Scientist: A serine on an exposed strand sits at the centre of this site, offering both its backbone and its hydroxyl for hydrogen bonds. The target is a bacterial glycosyltransferase involved in cell wall biogenesis, possibly just one domain, and the binder is a nanobody.

Target: MHTNLDKIKLTVITPVFNGEAFIEGCLQNVIEQNCPFAEHLIVDGGSKDKTVKILEDYSKKHSHIRFISENDNGQSDAMNKGIKMAKGDIISFLNVDDIYSYSFSKNLK

Starting nanobody: QVQLVETGGGLVQAGGSLRLSCAASGRAISDLDVAWFRQAPGTEREFVALILEDDETLYADSVKGRFVISRDNDKNMAYLQMNSLKSEDTAIYYCGARLANPNRITLNPEDYDYWGQGTQVTVSS

How do they meet?

Colleague: Every structure here is computed, and every effect comes from comparing predicted interfaces, with nothing measured. Numbering runs sequentially along each chain. In the binder's CDR3, N103, I105 and L107 pair backbone to backbone with the target strand at F67 and that serine, S69. CDR2 rests against the target helix carrying K81, K84 and M85. The baseline is the best design so far, initially this one.

Scientist: Is the L107→I variant a weaker or stronger partner for the target?

Colleague: Weaker, the prediction says. The leucine lies against target E70 and K81 while its backbone bonds to S69. With isoleucine, no reliable binding arrangement emerges, perhaps because branching next to the backbone fits poorly here.

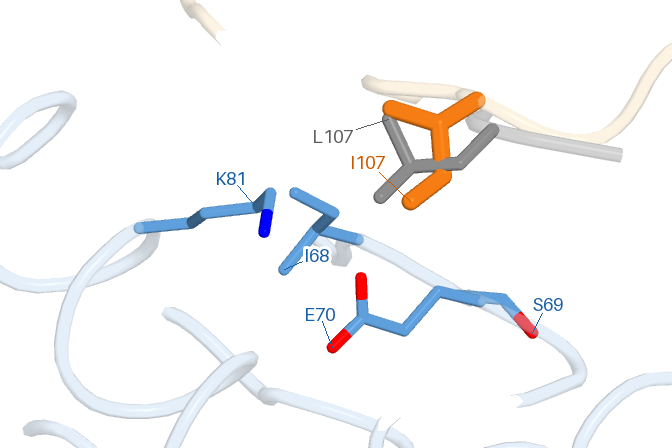
L107→I, with the old side chain gray, the new one orange, and target I68, S69, E70 and K81 blue. Here and below, any dashes link polar atoms that lie close in one sampled model; only those that persist from model to model count as bonds in the text.

Scientist: Rank T106→V against the baseline: which binds more strongly?

Colleague: The baseline is predicted to. Threonine hydrogen-bonds to target S69, and the valine variant cannot be placed with confidence. Valine has nearly the same shape without the hydroxyl, which suggests that the polar group matters in this design.

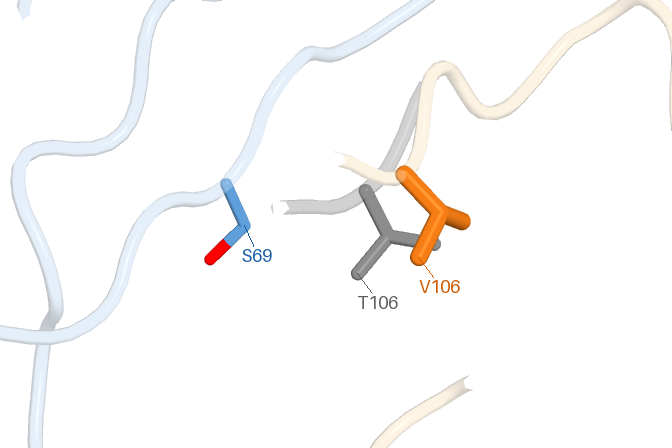
T106→V beside target S69.

Scientist: Does T106→K weaken the interaction?

Colleague: Yes, it is predicted to, and again the complex is uncertain. Lysine can donate hydrogen bonds, but its long, charged side chain is probably a poor substitute for a short hydroxyl-bearing one next to target S69.

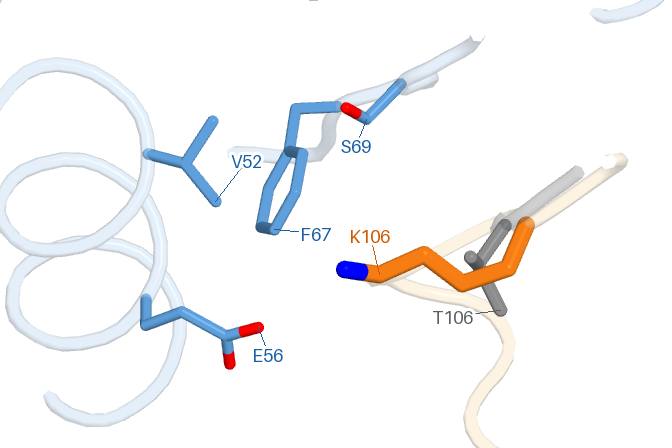
T106→K with target V52, E56, F67 and S69.

Scientist: Does R104→L make a weaker or stronger partner?

Colleague: A weaker one, as modelled. Arginine forms a salt bridge with target E56, leans on F67 and hydrogen-bonds to S69. Leucine's side chain can supply neither polar contact, a plausible cause, though there is no dependable structure to inspect.

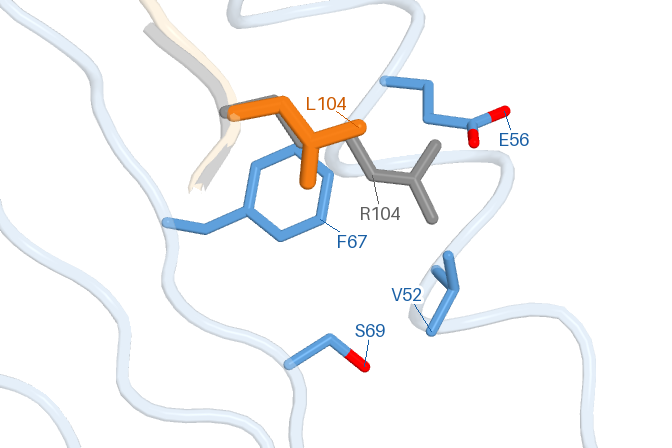
R104→L with target V52, E56, F67 and S69.

Scientist: Which binds more strongly, R104→H or the baseline?

Colleague: The variant, by a wide predicted margin, so it becomes the baseline. Histidine gives up the salt bridge to target E56, keeps the F67 contact and the S69 hydrogen bond, and also nestles against S69. Binder N103 gains contact with target S59. I infer that a compact, polar ring suits this spot, combining a flat face with hydrogen bonding that leucine lacks.

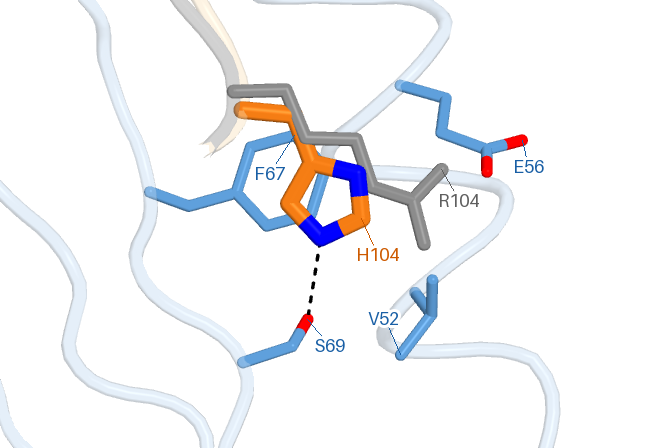
R104→H with target V52, E56, F67 and S69.

Scientist: Does I105→K loosen the binder's hold?

Colleague: Yes, severely in the prediction. Isoleucine sits against target I68 and M85 while its backbone pairs with F67 and S69. The lysine variant finds no convincing placement, probably because burying a charge against that hydrophobic patch is costly.

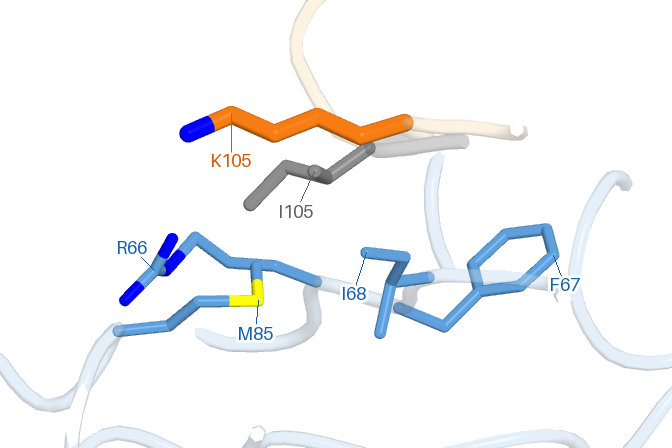
I105→K with target R66, F67, I68 and M85.

Scientist: In CDR2, is T57→R a weaker or stronger partner?

Colleague: Weaker, by the computation. Threonine only grazes target M85, and arginine makes no consistent contact with the target. A salt bridge appears elsewhere, between binder E110 and target K48, so the contacts don't explain the decline.

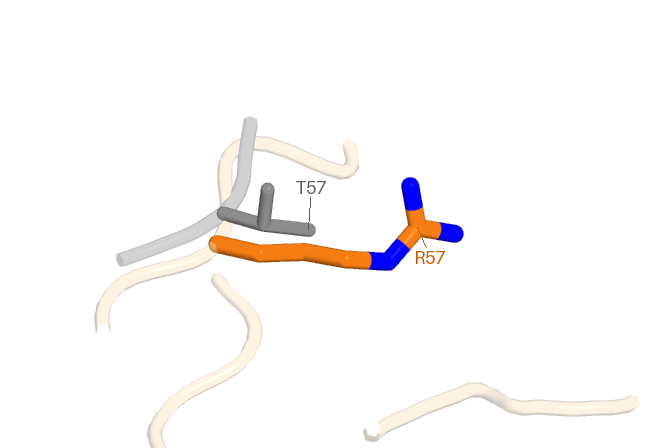
T57→R, with no target residue near enough to draw.

Scientist: How does N108→Y rank against the baseline?

Colleague: The baseline is expected to bind more strongly. Asparagine touches target E70 and hydrogen-bonds to the backbone of N71. Tyrosine spreads over target G46, S69, E70 and N71, bonding instead to the backbones of G46 and E70. Meanwhile, binder N103 trades a hydrogen bond to the target backbone at S59 for one at I65. The larger ring may shift the loop, offsetting its broader contact.

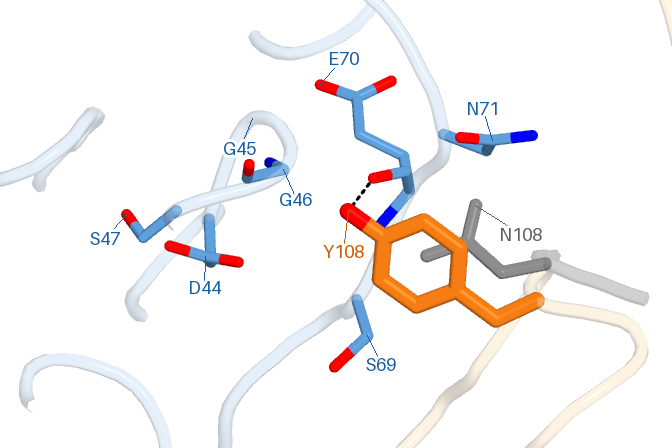
N108→Y with target residues including G46, S69, E70 and N71.

Scientist: Does Y59→F weaken the interaction?

Colleague: No, predicted binding is essentially unaffected. Either ring only brushes target K81, so the hydroxyl seems to contribute little. The baseline keeps its tyrosine.

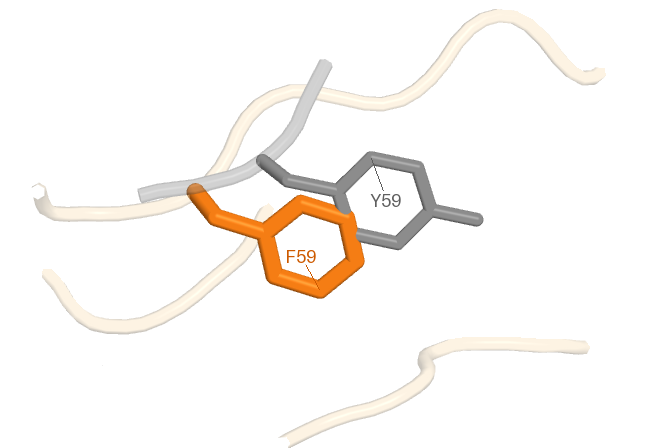
Y59→F, with no target residue close enough to show.

Scientist: Is the L58→Y variant a weaker or stronger partner?

Colleague: Far weaker, as predicted. Leucine spans K81, K84 and M85 on the target helix, where lysines can offer their hydrocarbon stems for packing. Tyrosine retains only M85, and binder L107 loses its contact with target K81 too. The rigid ring apparently cannot settle against the helix as leucine does.

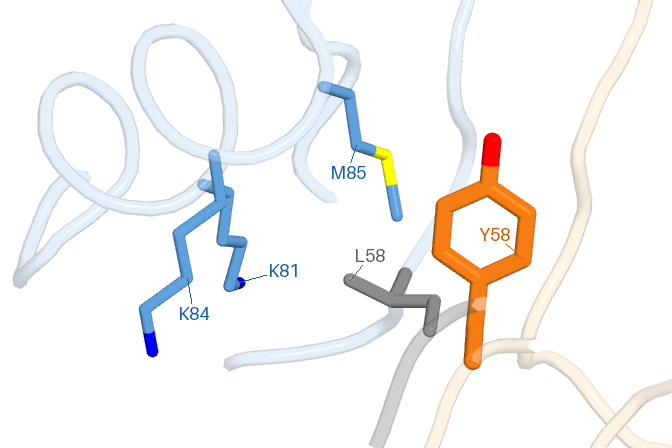
L58→Y with target K81, K84 and M85.

Scientist: Set I105→F against the baseline: which holds more tightly?

Colleague: The baseline, by a large computed margin. Phenylalanine keeps the backbone bonds to target F67 and S69 and still touches I68 and M85, while binder L107 even gains contact with I68. Those contacts don't account for the loss, though the ring may be too bulky for a comfortable fit.

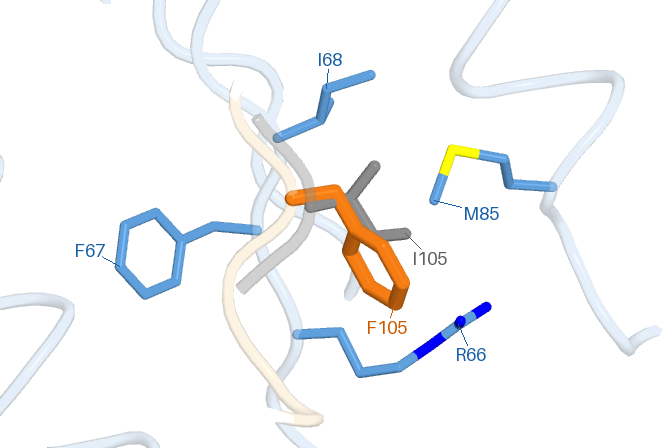
I105→F with target R66, F67, I68 and M85.

Scientist: Does D111→N weaken binding?

Colleague: Yes, according to the prediction. Both side chains merely skim target S69. However, binder N103 stops packing against target S59, and binder N108 loses its contact with target E70 and its bond to the N71 backbone. The aspartate may help hold CDR3 in shape.

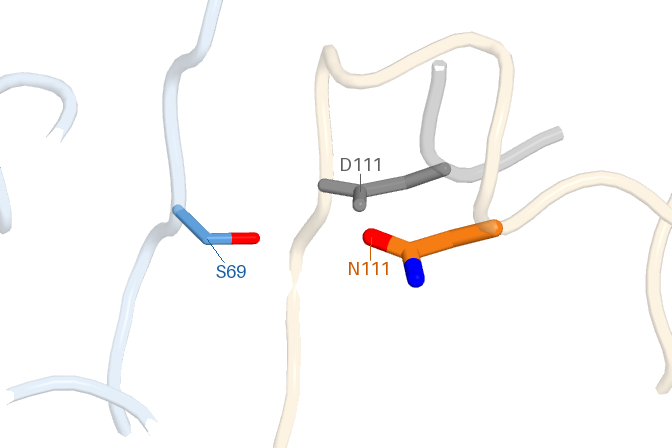
D111→N beside target S69.

Scientist: Does N101→D give a weaker or stronger partner?

Colleague: A stronger one, as modelled, and the edit joins H104 in the baseline. Neither asparagine nor aspartate keeps steady contact with the target, but binder E56 gains a salt bridge to target K84. The benefit is presumably indirect, through loop positioning or overall charge.

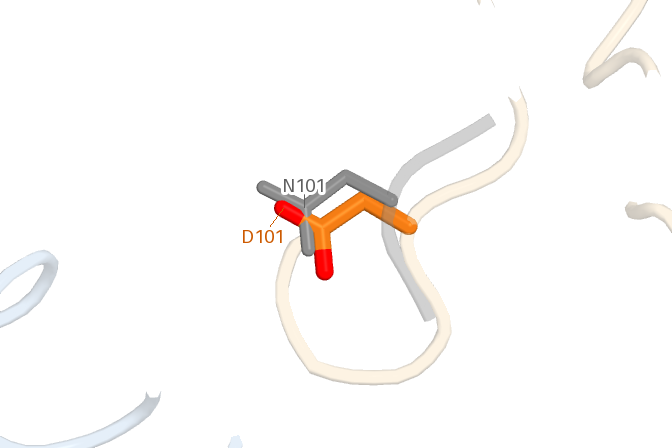
N101→D, with no target residue within drawing range.

Scientist: Rank I105→L against that baseline: which binds more strongly?

Colleague: The baseline is predicted to be far stronger. Leucine preserves the strand pairing and the contacts with target I68 and M85, but the bridge from binder E56 to target K84 disappears. Since leucine matches isoleucine in size, shape seems to matter: moving the branch may alter how the binder seats.

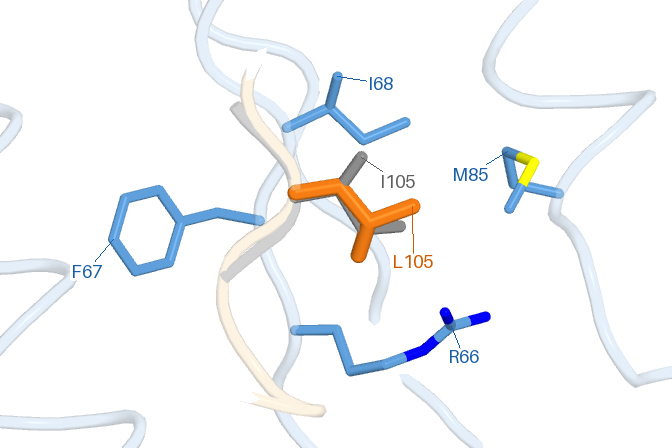
I105→L with target R66, F67, I68 and M85.

Scientist: Does I105→Y weaken the interaction?

Colleague: Yes, the modelled interaction is much weaker, and no trustworthy arrangement replaces isoleucine's fit against target I68 and M85. Tyrosine brings both aromatic bulk and a hydroxyl to a nonpolar patch, and either could be the trouble.

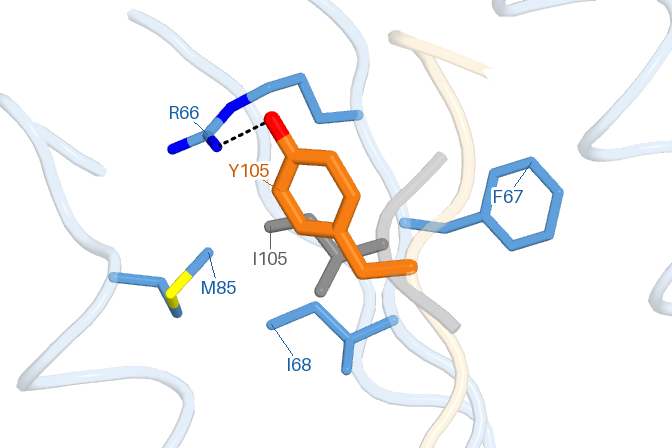
I105→Y with target R66, F67, I68 and M85.

Scientist: With D101 in place, is the H104→R variant a weaker or stronger partner?

Colleague: Much weaker, the prediction indicates. Arginine regains its salt bridge with target E56 and still touches F67, but loses histidine's packing and hydrogen bond with S69. Binder T106 picks up a bond to that serine, while binder E56 loses its bridge to target K84. This supports the inference that histidine's fit is worth more here than arginine's charge pairing.

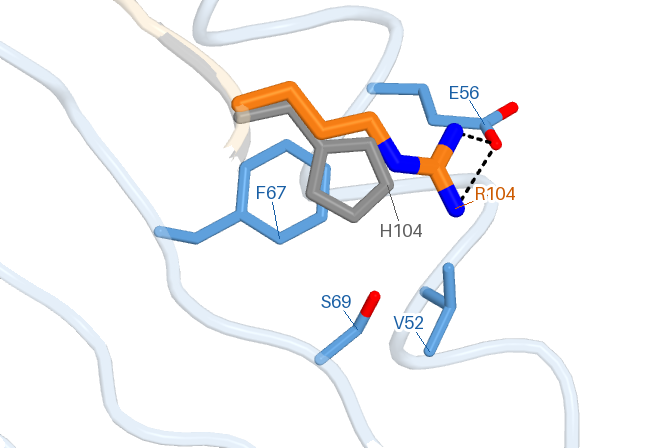
H104→R with target V52, E56, F67 and S69.

Scientist: Which design comes out best overall?

Colleague: The one carrying N101→D + R104→H. It is predicted to bind far better than the starting nanobody, with moderate confidence in the modelled interface.

Its sequence: QVQLVETGGGLVQAGGSLRLSCAASGRAISDLDVAWFRQAPGTEREFVALILEDDETLYADSVKGRFVISRDNDKNMAYLQMNSLKSEDTAIYYCGARLADPNHITLNPEDYDYWGQGTQVTVSS

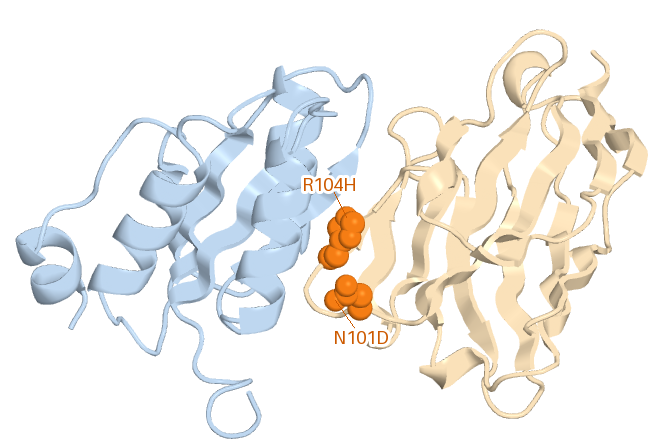
The whole final complex, with the target pale blue, the binder pale orange, and the side chains from N101→D + R104→H as orange spheres.

Scientist: So what does this target want from a binder?

Colleague: The predictions favor a CDR3 whose backbone, at positions 103, 105 and 107, pairs with target F67 and S69. Along that stretch they favor histidine at 104 for packing and hydrogen bonding, isoleucine at 105 against target I68 and M85, a small hydroxyl-bearing threonine at 106, and leucine at 107 against target E70 and K81. A compact asparagine suits 108, beside target N71.

In CDR2, they favor leucine at 58 across the target helix, with acidic D54 and E56 pairing with target K87 and K84, though no variant tests those acids directly. Aspartate is preferred over asparagine at binder positions 101 and 111, despite little direct contact.

They argue against aromatic bulk at binder positions 58, 105 and 108, lysine at 105 or 106, arginine at 57, and arginine or leucine at 104. Even exchanging leucine and isoleucine at 105 or 107 lowers predicted binding, so these positions appear to need a particular shape as well as hydrophobicity.